Biochemist: Which surface of the target, a bacterial hypoxanthine phosphoribosyltransferase, does this nanobody cover?

Structural biologist: One helix face and the neighboring strand and loop, with hydrophobic patches among charged side chains. Every structure and binding effect here is inferred by computation, not observed.

Biochemist: The target reads: MSQFLKKNLTKIISVNAINRRVDEIAYDMNSRYRSKSPLVIGVLNGSFIFFADLVRALNIDIEISFIKARSYIGKQKSGIIKFDFFNFDKIKGKDIIIVEDIIDTGSTVSEIRNKMINKANSVAIVALLLKPKKAKVNFEIDWVGFEIPDEFVVGYGLDYDQKFRNLKGIYQRI

The starting nanobody reads: EVQLVESGGGVVQPGGSLRLSCVASRIGYRLFVMAWYRQTPGNQRDWLATILSGGTAFYADSVKGRFTVSRDNAKNTVYLQMNSLRPEDTALYYCRDGSRRYWGQGTLVTVSS

Predicted structure:
């Protein structure tokens, strides 16, 4: 089943370009949070590789946690987002960094931010990928790895049907 | 503080060309992944192109083939070459730091007969 998609993928961002970009983002993060101990929150599942590489590139004191977003199961109510693995009561007074793999429409990251912005000391968002033509957010995304066209992509944690997450680079369908 | 400084805008006839430049205001601030956007009054900013530190570029469909983004890392400068300009390209043009902390003042491009 996944063999059809493998035949029709082309690499658009190499693993070396991603590694360089992670280091560039981390360099700026280390400076911005130099005297702080932020809580870095990975949005599962897709961000797990980007999250791991990013936090290992940071040389400030951090805490880490994860949040999983899932759509409400109901054919007509897909706009409701539920969250697992995270206690929103634990963010009071903290500097928060939300780590996303890709911001498409921005619905998930917006909902997470909305639950945090009035409790946390600060909330920043880092996304490896942004589709700027599709994004419908009314706040700034603090770090973007790469702005890309509105194309279907897999690899480096991004999936199709849970496949291809382990590809080293980022690929789009031909 | 650091500001991104766009230049090279102006008034040009349809079919004409302009080259925009983007630099940082502070010596020693390095430009990494950079993007170009444009904005018309009352509208959201439109993404146009992204250039990676190594020079690889991505383009929005609306400008692909007419616009070329490039960089000179020795000069710490990013460029947008705009060819075959049309009246709908009239806008305020911005470069954007990939860390999104630094946002330029913009340079105005007017395409009119």
């Amino acid at each position: 089943m996944s063999q059809f998609l493998k035949k029709n993928l082309t690499k658009i961002i190499s693993v070396n370009a991603i590694n360089r970009r992670v280091d560039e983002i981390a360099y700026d993060m280390n400076s911005r949070y130099r005297s702080k101990s932020p809580l870095v929150i990975g949005v599962l599942n897709g961000s797990f590789i980007f999250f791991a590489d990013l936090v290992r590139a940071l040389n400030i004191d951090i805490e880490i946690s994860f949040i999983k977003a899932r759509s409400y199961i109901g054919k007509q109510k897909s706009g409701i987002i539920k969250f697992d693995f995270f206690n929103f009561d634990k963010i009071k007074g903290k500097d928060i960094i939300i780590v996303e793999d890709i911001i498409d429409t921005g619905s998930t990251v917006s909902e997470i931010r909305n639950k945090m912005i009035n409790k946390a000391n600060s909330v920043a968002i880092v996304a490896l990928l942004l589709k700027p033509k599709k994004a419908k957010v009314n706040f700034e995304i603090d770090w973007v790895g790469f702005e890309i066209p509105d194309e279907f992509v897999v690899g480096y944690g991004l999936d199709y049907d849970q496949k291809f997450r382990n590809l080293k680079g980022i690929y789009q369908r031909i | 503080e650091v500001q991104l400084v766009e230049s090279g805008g102006g008034v040009v006839q349809p079919g004409g060309s302009l080259r925009l430049s983007c630099v940082a205001s502070r010596i020693g601030y390095r430009l990494f992944v950079m993007a170009w956007y444009r904005q018309t009054p009352g509208n959201q900013r439109d993404w146009l192109a992204t250039i990676l530190s190594g020079g690889t570029a991505f383009y929005a469909d609306s400008v692909k083939g007419r616009f070329t983004v490039s960089r000179d890392n020795a000069k710490n400068t990013v460029y947008l070459q705009m060819n075959s300009l049309r009246p709908e390209d009239t806008a305020l043009y911005y470069c954007r730091d990939g860390s999104r902390r630094y946002w330029g003042q913009g340079t105005l491009v007017t395409v009119s007969s």

Numbering runs sequentially along each chain, without an antibody scheme, and each round of binder swaps is compared with the working design, the best so far. What do R96I and R100Y together do to affinity?

Structural biologist: They sharply reduce it, by prediction. These CDR3 arginines form salt bridges with the target's E140 and E147, which neutral replacements cannot. No reliable pose emerges.

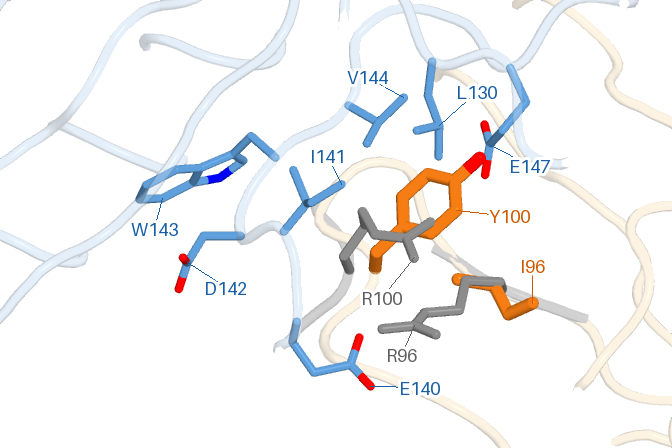
R96I and R100Y near target E140 and E147, with old side chains gray, new ones orange and target residues blue. Here and below, any dashes link polar atoms that lie close in one sampled model; the text follows the consensus of the predictions, so the two can differ.

Biochemist: Are L52S and R96Y worthwhile?

Structural biologist: Probably not; predicted binding falls steeply, with no dependable pose. L52 in CDR2 rests on the target's F146, and serine offers little hydrophobic surface. R96 also loses its charge, so either swap could be responsible.

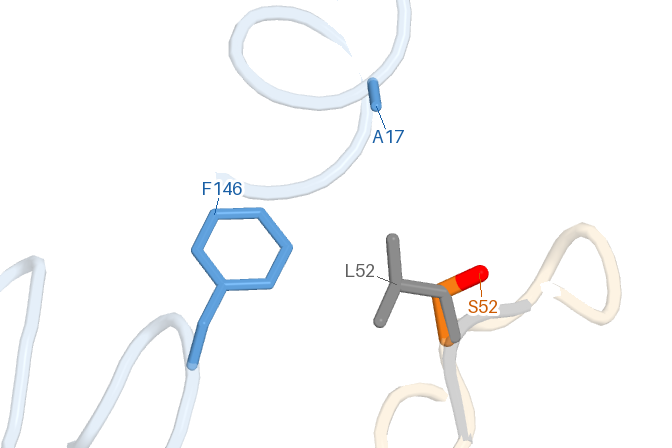
L52S beside target A17 and F146.

Biochemist: Verdict on F58D with G98Q?

Structural biologist: Very detrimental in the model, which cannot place the binder with confidence. Aspartate probably suits the target's hydrophobic I12, I13, I148 and P149 poorly, where CDR2's F58 sits. Glutamine adds bulk where CDR3's G98 hydrogen-bonds, backbone to backbone, with target V144.

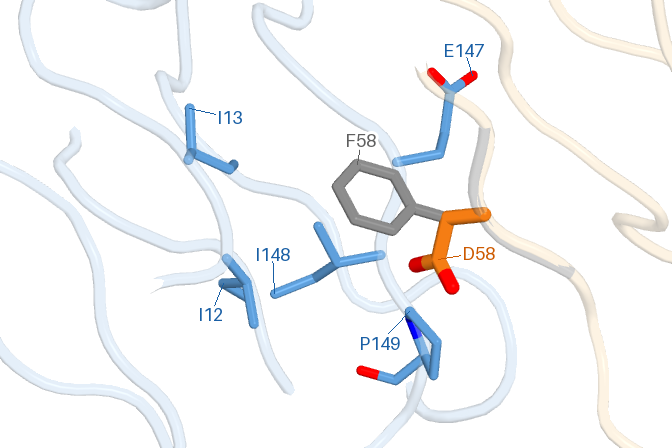
F58D among target I12, I13, I148 and P149.

Biochemist: Would G98D with R101H bind weaker or stronger?

Structural biologist: Much weaker, by prediction, and the pose is uncertain. Histidine probably cannot sustain R101's salt bridge to target D28, while aspartate brings negative charge near target E147.

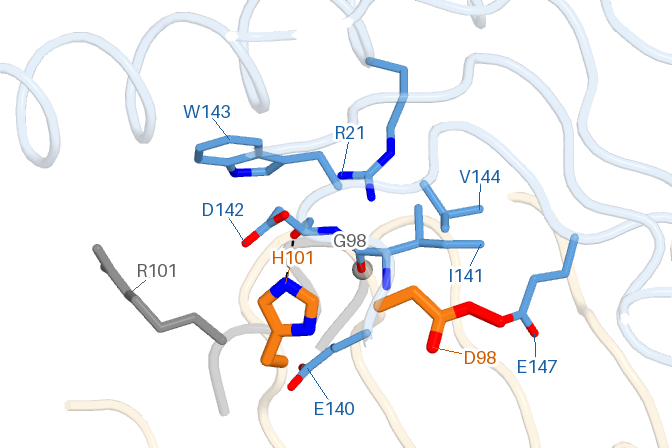
G98D and R101H near target D142, V144 and E147.

Biochemist: True or false: with F32Y, the binder no longer binds as well.

Structural biologist: False; it is predicted to bind better, and becomes the working design. Either ring, in CDR1, lies against target E24, while the binder's R100 loses its hold on target I141, V144 and E147. The contacts don't explain the gain.

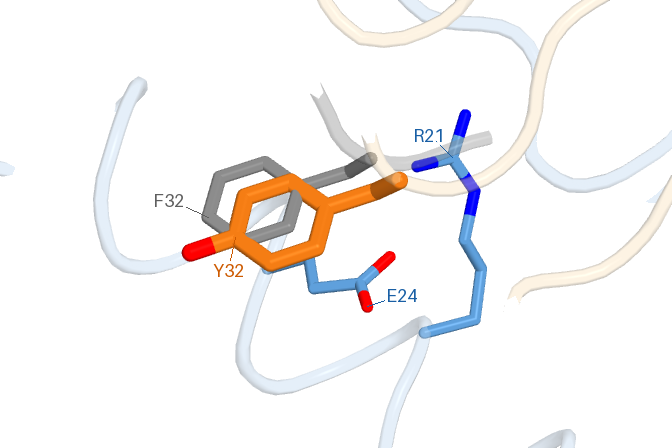
F32Y beside target R21 and E24.

Biochemist: V33D with Y59V: good or bad for binding?

Structural biologist: Bad; computed binding drops heavily, leaving no credible pose. V33 in CDR1 nestles against target R21 and F146, where burying a charge may be costly. Y59 in CDR2 only grazes target P149, though its swap could matter too.

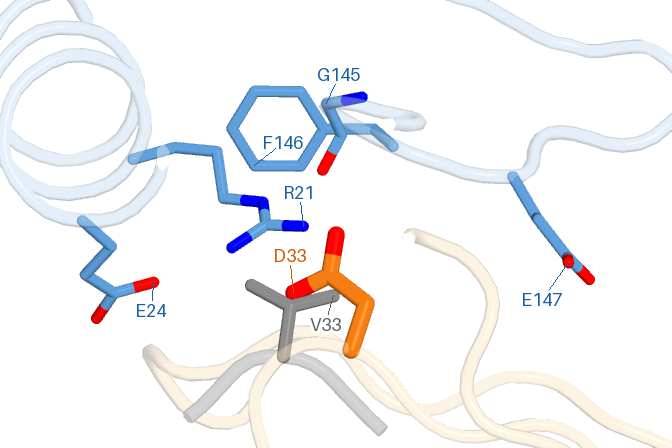
V33D near target R21 and F146.

Biochemist: What does G98N alone do to affinity?

Structural biologist: It greatly reduces predicted affinity, and no pose is convincing. Glycine's lack of a side chain, or its flexibility, probably lets this loop lie close against target V144.

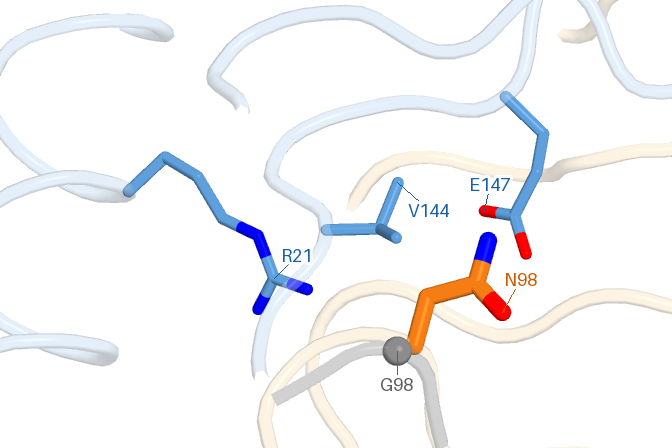
G98N near target R21, V144 and E147.

Biochemist: Is S99D with R101D worth it?

Structural biologist: Probably not; a large fall is predicted, without a trustworthy pose. In the working design, CDR3's S99 brushes target D28 and D142, and R101 forms a salt bridge with D142. Two added acids would plausibly be repelled.

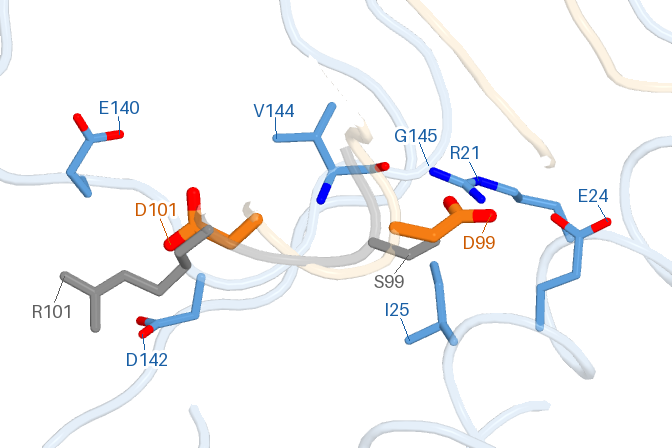
S99D and R101D near target E24, E140 and D142.

Biochemist: Your verdict on T50H?

Structural biologist: Strongly detrimental, by prediction. Histidine keeps this CDR2 position's hydrogen bond to the backbone of target E147 and adds packing against I148 and P149. Those contacts don't account for the loss.

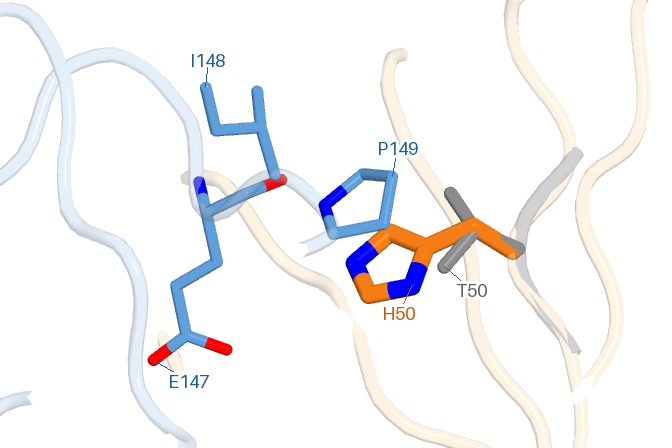
T50H beside target E147, I148 and P149.

Biochemist: Would A35Y bind weaker or stronger?

Structural biologist: Weaker, the model suggests. Alanine in CDR1 scarcely reaches target E147; tyrosine presses against it, and the binder shifts. CDR3 gains contacts, but V33 leaves target F146, so the ring may be too bulky.

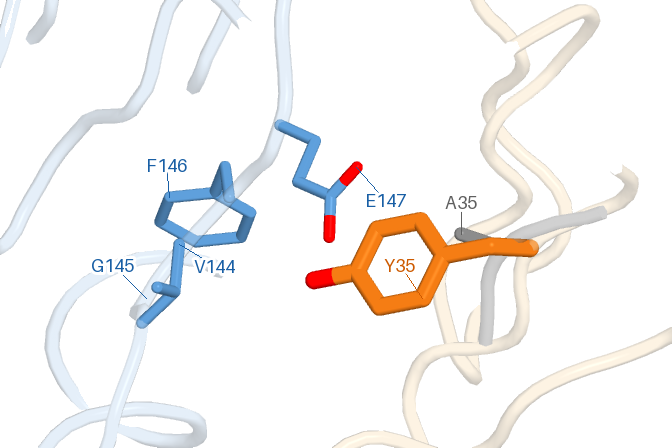
A35Y beside target F146 and E147.

Biochemist: True or false: F58L with S99N weakens binding.

Structural biologist: False; predicted binding improves, and both swaps join the working design. Leucine keeps target I148 and P149 but gives up I12 and I13. Where serine made only glancing contacts, asparagine hydrogen-bonds to target R21 and lies against D28 and W143. That could be the gain, though neither swap is isolated.

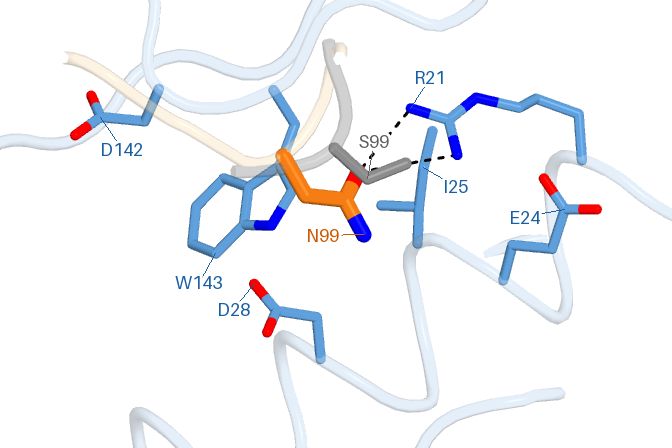
S99N among target R21, D28 and W143.

Biochemist: L52F with G98N: good idea or bad?

Structural biologist: Bad; modelled binding drops sharply. F52 extends from target F146 to I13 and A17. N98 keeps the bond to target V144 and adds others to R21 and E147, while the binder's L58 slips off target P149. G98N's earlier loss makes it the likelier cause, despite its extra bonds.

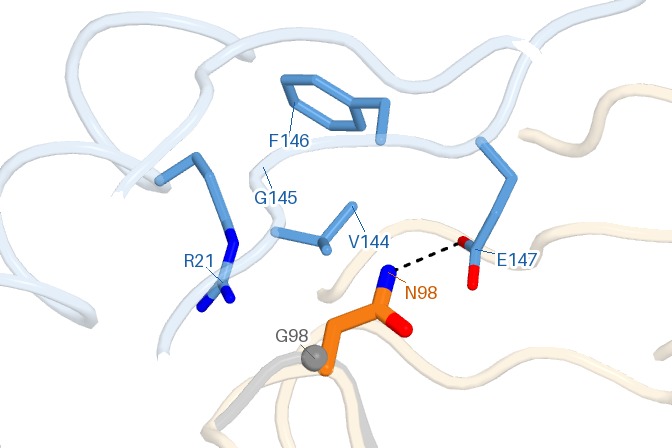
G98N among target R21, V144 and E147.

Biochemist: What do Y32D and R96Y do to affinity?

Structural biologist: They cut it severely in the prediction, with no reliable pose. Aspartate replaces the ring on target E24 with a like charge, and tyrosine forfeits the salt bridge to target E140. Either could hurt.

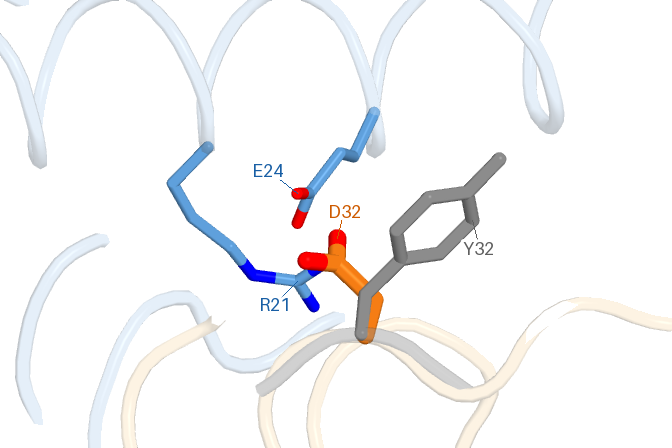
Y32D beside target R21 and E24.

Biochemist: Is L52I with N99S worth having?

Structural biologist: Probably not; binding is expected to fall a long way. The pose moves, and I52 meets target I12 and I13 instead of F146. S99 bonds to target R21 and G145 but abandons D28 and W143. Framework residues Y37 and W47 lose their respective links to target E147 and P132. The swaps' effects cannot be separated.

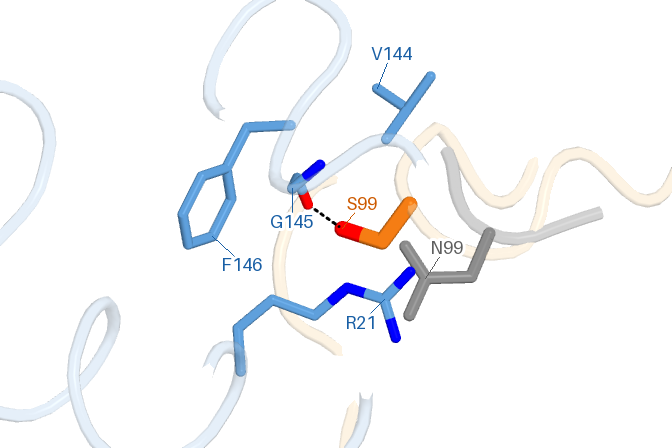
N99S near target R21 and G145.

Biochemist: And the verdict on R101Q?

Structural biologist: Very detrimental, as computed. Arginine lies against target D142, albeit near the like-charged target R32; glutamine merely skims R32. The binder shifts and its L58 leaves target P149. Positive charge probably helps seat CDR3 on this largely acidic surface.

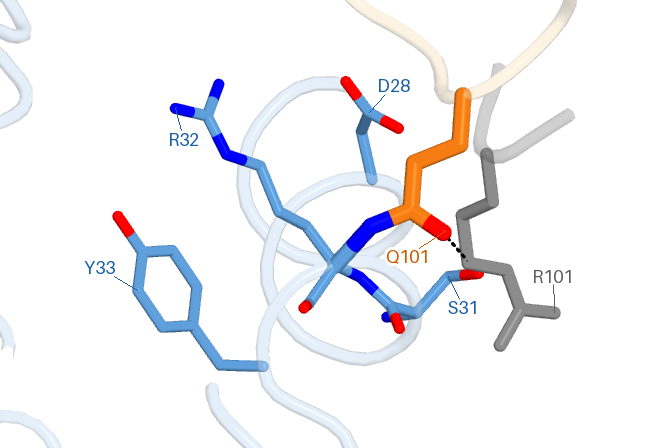
R101Q near target D28 and R32.

Biochemist: Would Y32F with L52F bind weaker or stronger?

Structural biologist: Stronger, by prediction, so both are kept. F32 still rests on target E24, F52 adds target I13 and A17 to F146, and the binder's R100 picks up target D28. Since Y32F undoes an earlier gain, the wider hydrophobic contact of F52 is the likelier source, though it isn't isolated.

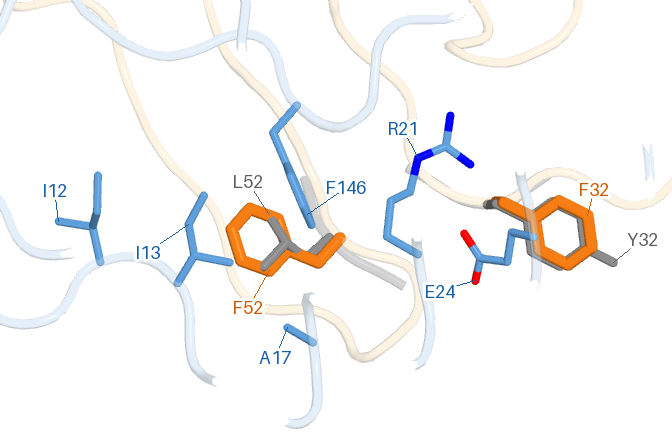
Y32F and L52F near target I13, A17, E24 and F146.

Biochemist: Which design comes out best overall?

Structural biologist: That one, carrying L52F, F58L and S99N. It has a confidently modelled interface and is predicted to bind far better than the start: EVQLVESGGGVVQPGGSLRLSCVASRIGYRLFVMAWYRQTPGNQRDWLATIFSGGTALYADSVKGRFTVSRDNAKNTVYLQMNSLRPEDTALYYCRDGNRRYWGQGTLVTVSS

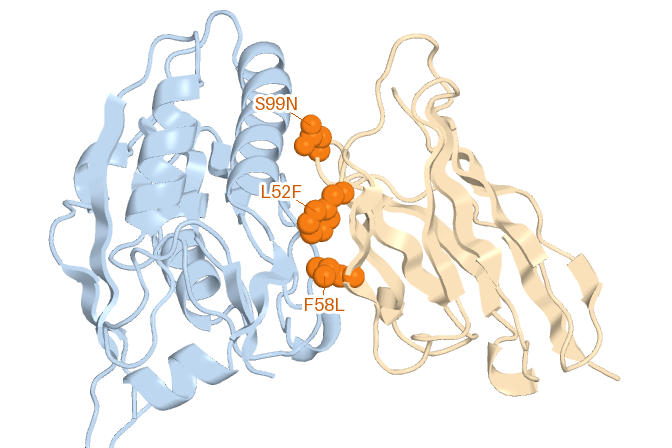
The final complex, with the target pale blue, the binder pale orange and side chains that differ from the start as orange spheres.

Biochemist: So what does this target want from a binder?

Structural biologist: The predictions favor hydrophobic side chains over its hydrophobic patches: binder V33 and F52 on target F146, and W47 and L58 on target I148. An aromatic at binder position 32 suits target E24. Binder Y37 and T50 hydrogen-bond to target E147, and S53 to target E24.

In CDR3, they favor glycine at 98 against target V144, asparagine at 99 reaching target R21, and arginines at 96, 100 and 101, which finally pair with target E140, D28 and E147, respectively.

They disfavor losing those arginines, adding acids to the interface, and extra bulk at binder positions 35, 50 or 98, although much of the evidence on charge comes from paired swaps. More contacts alone do not ensure better predicted binding.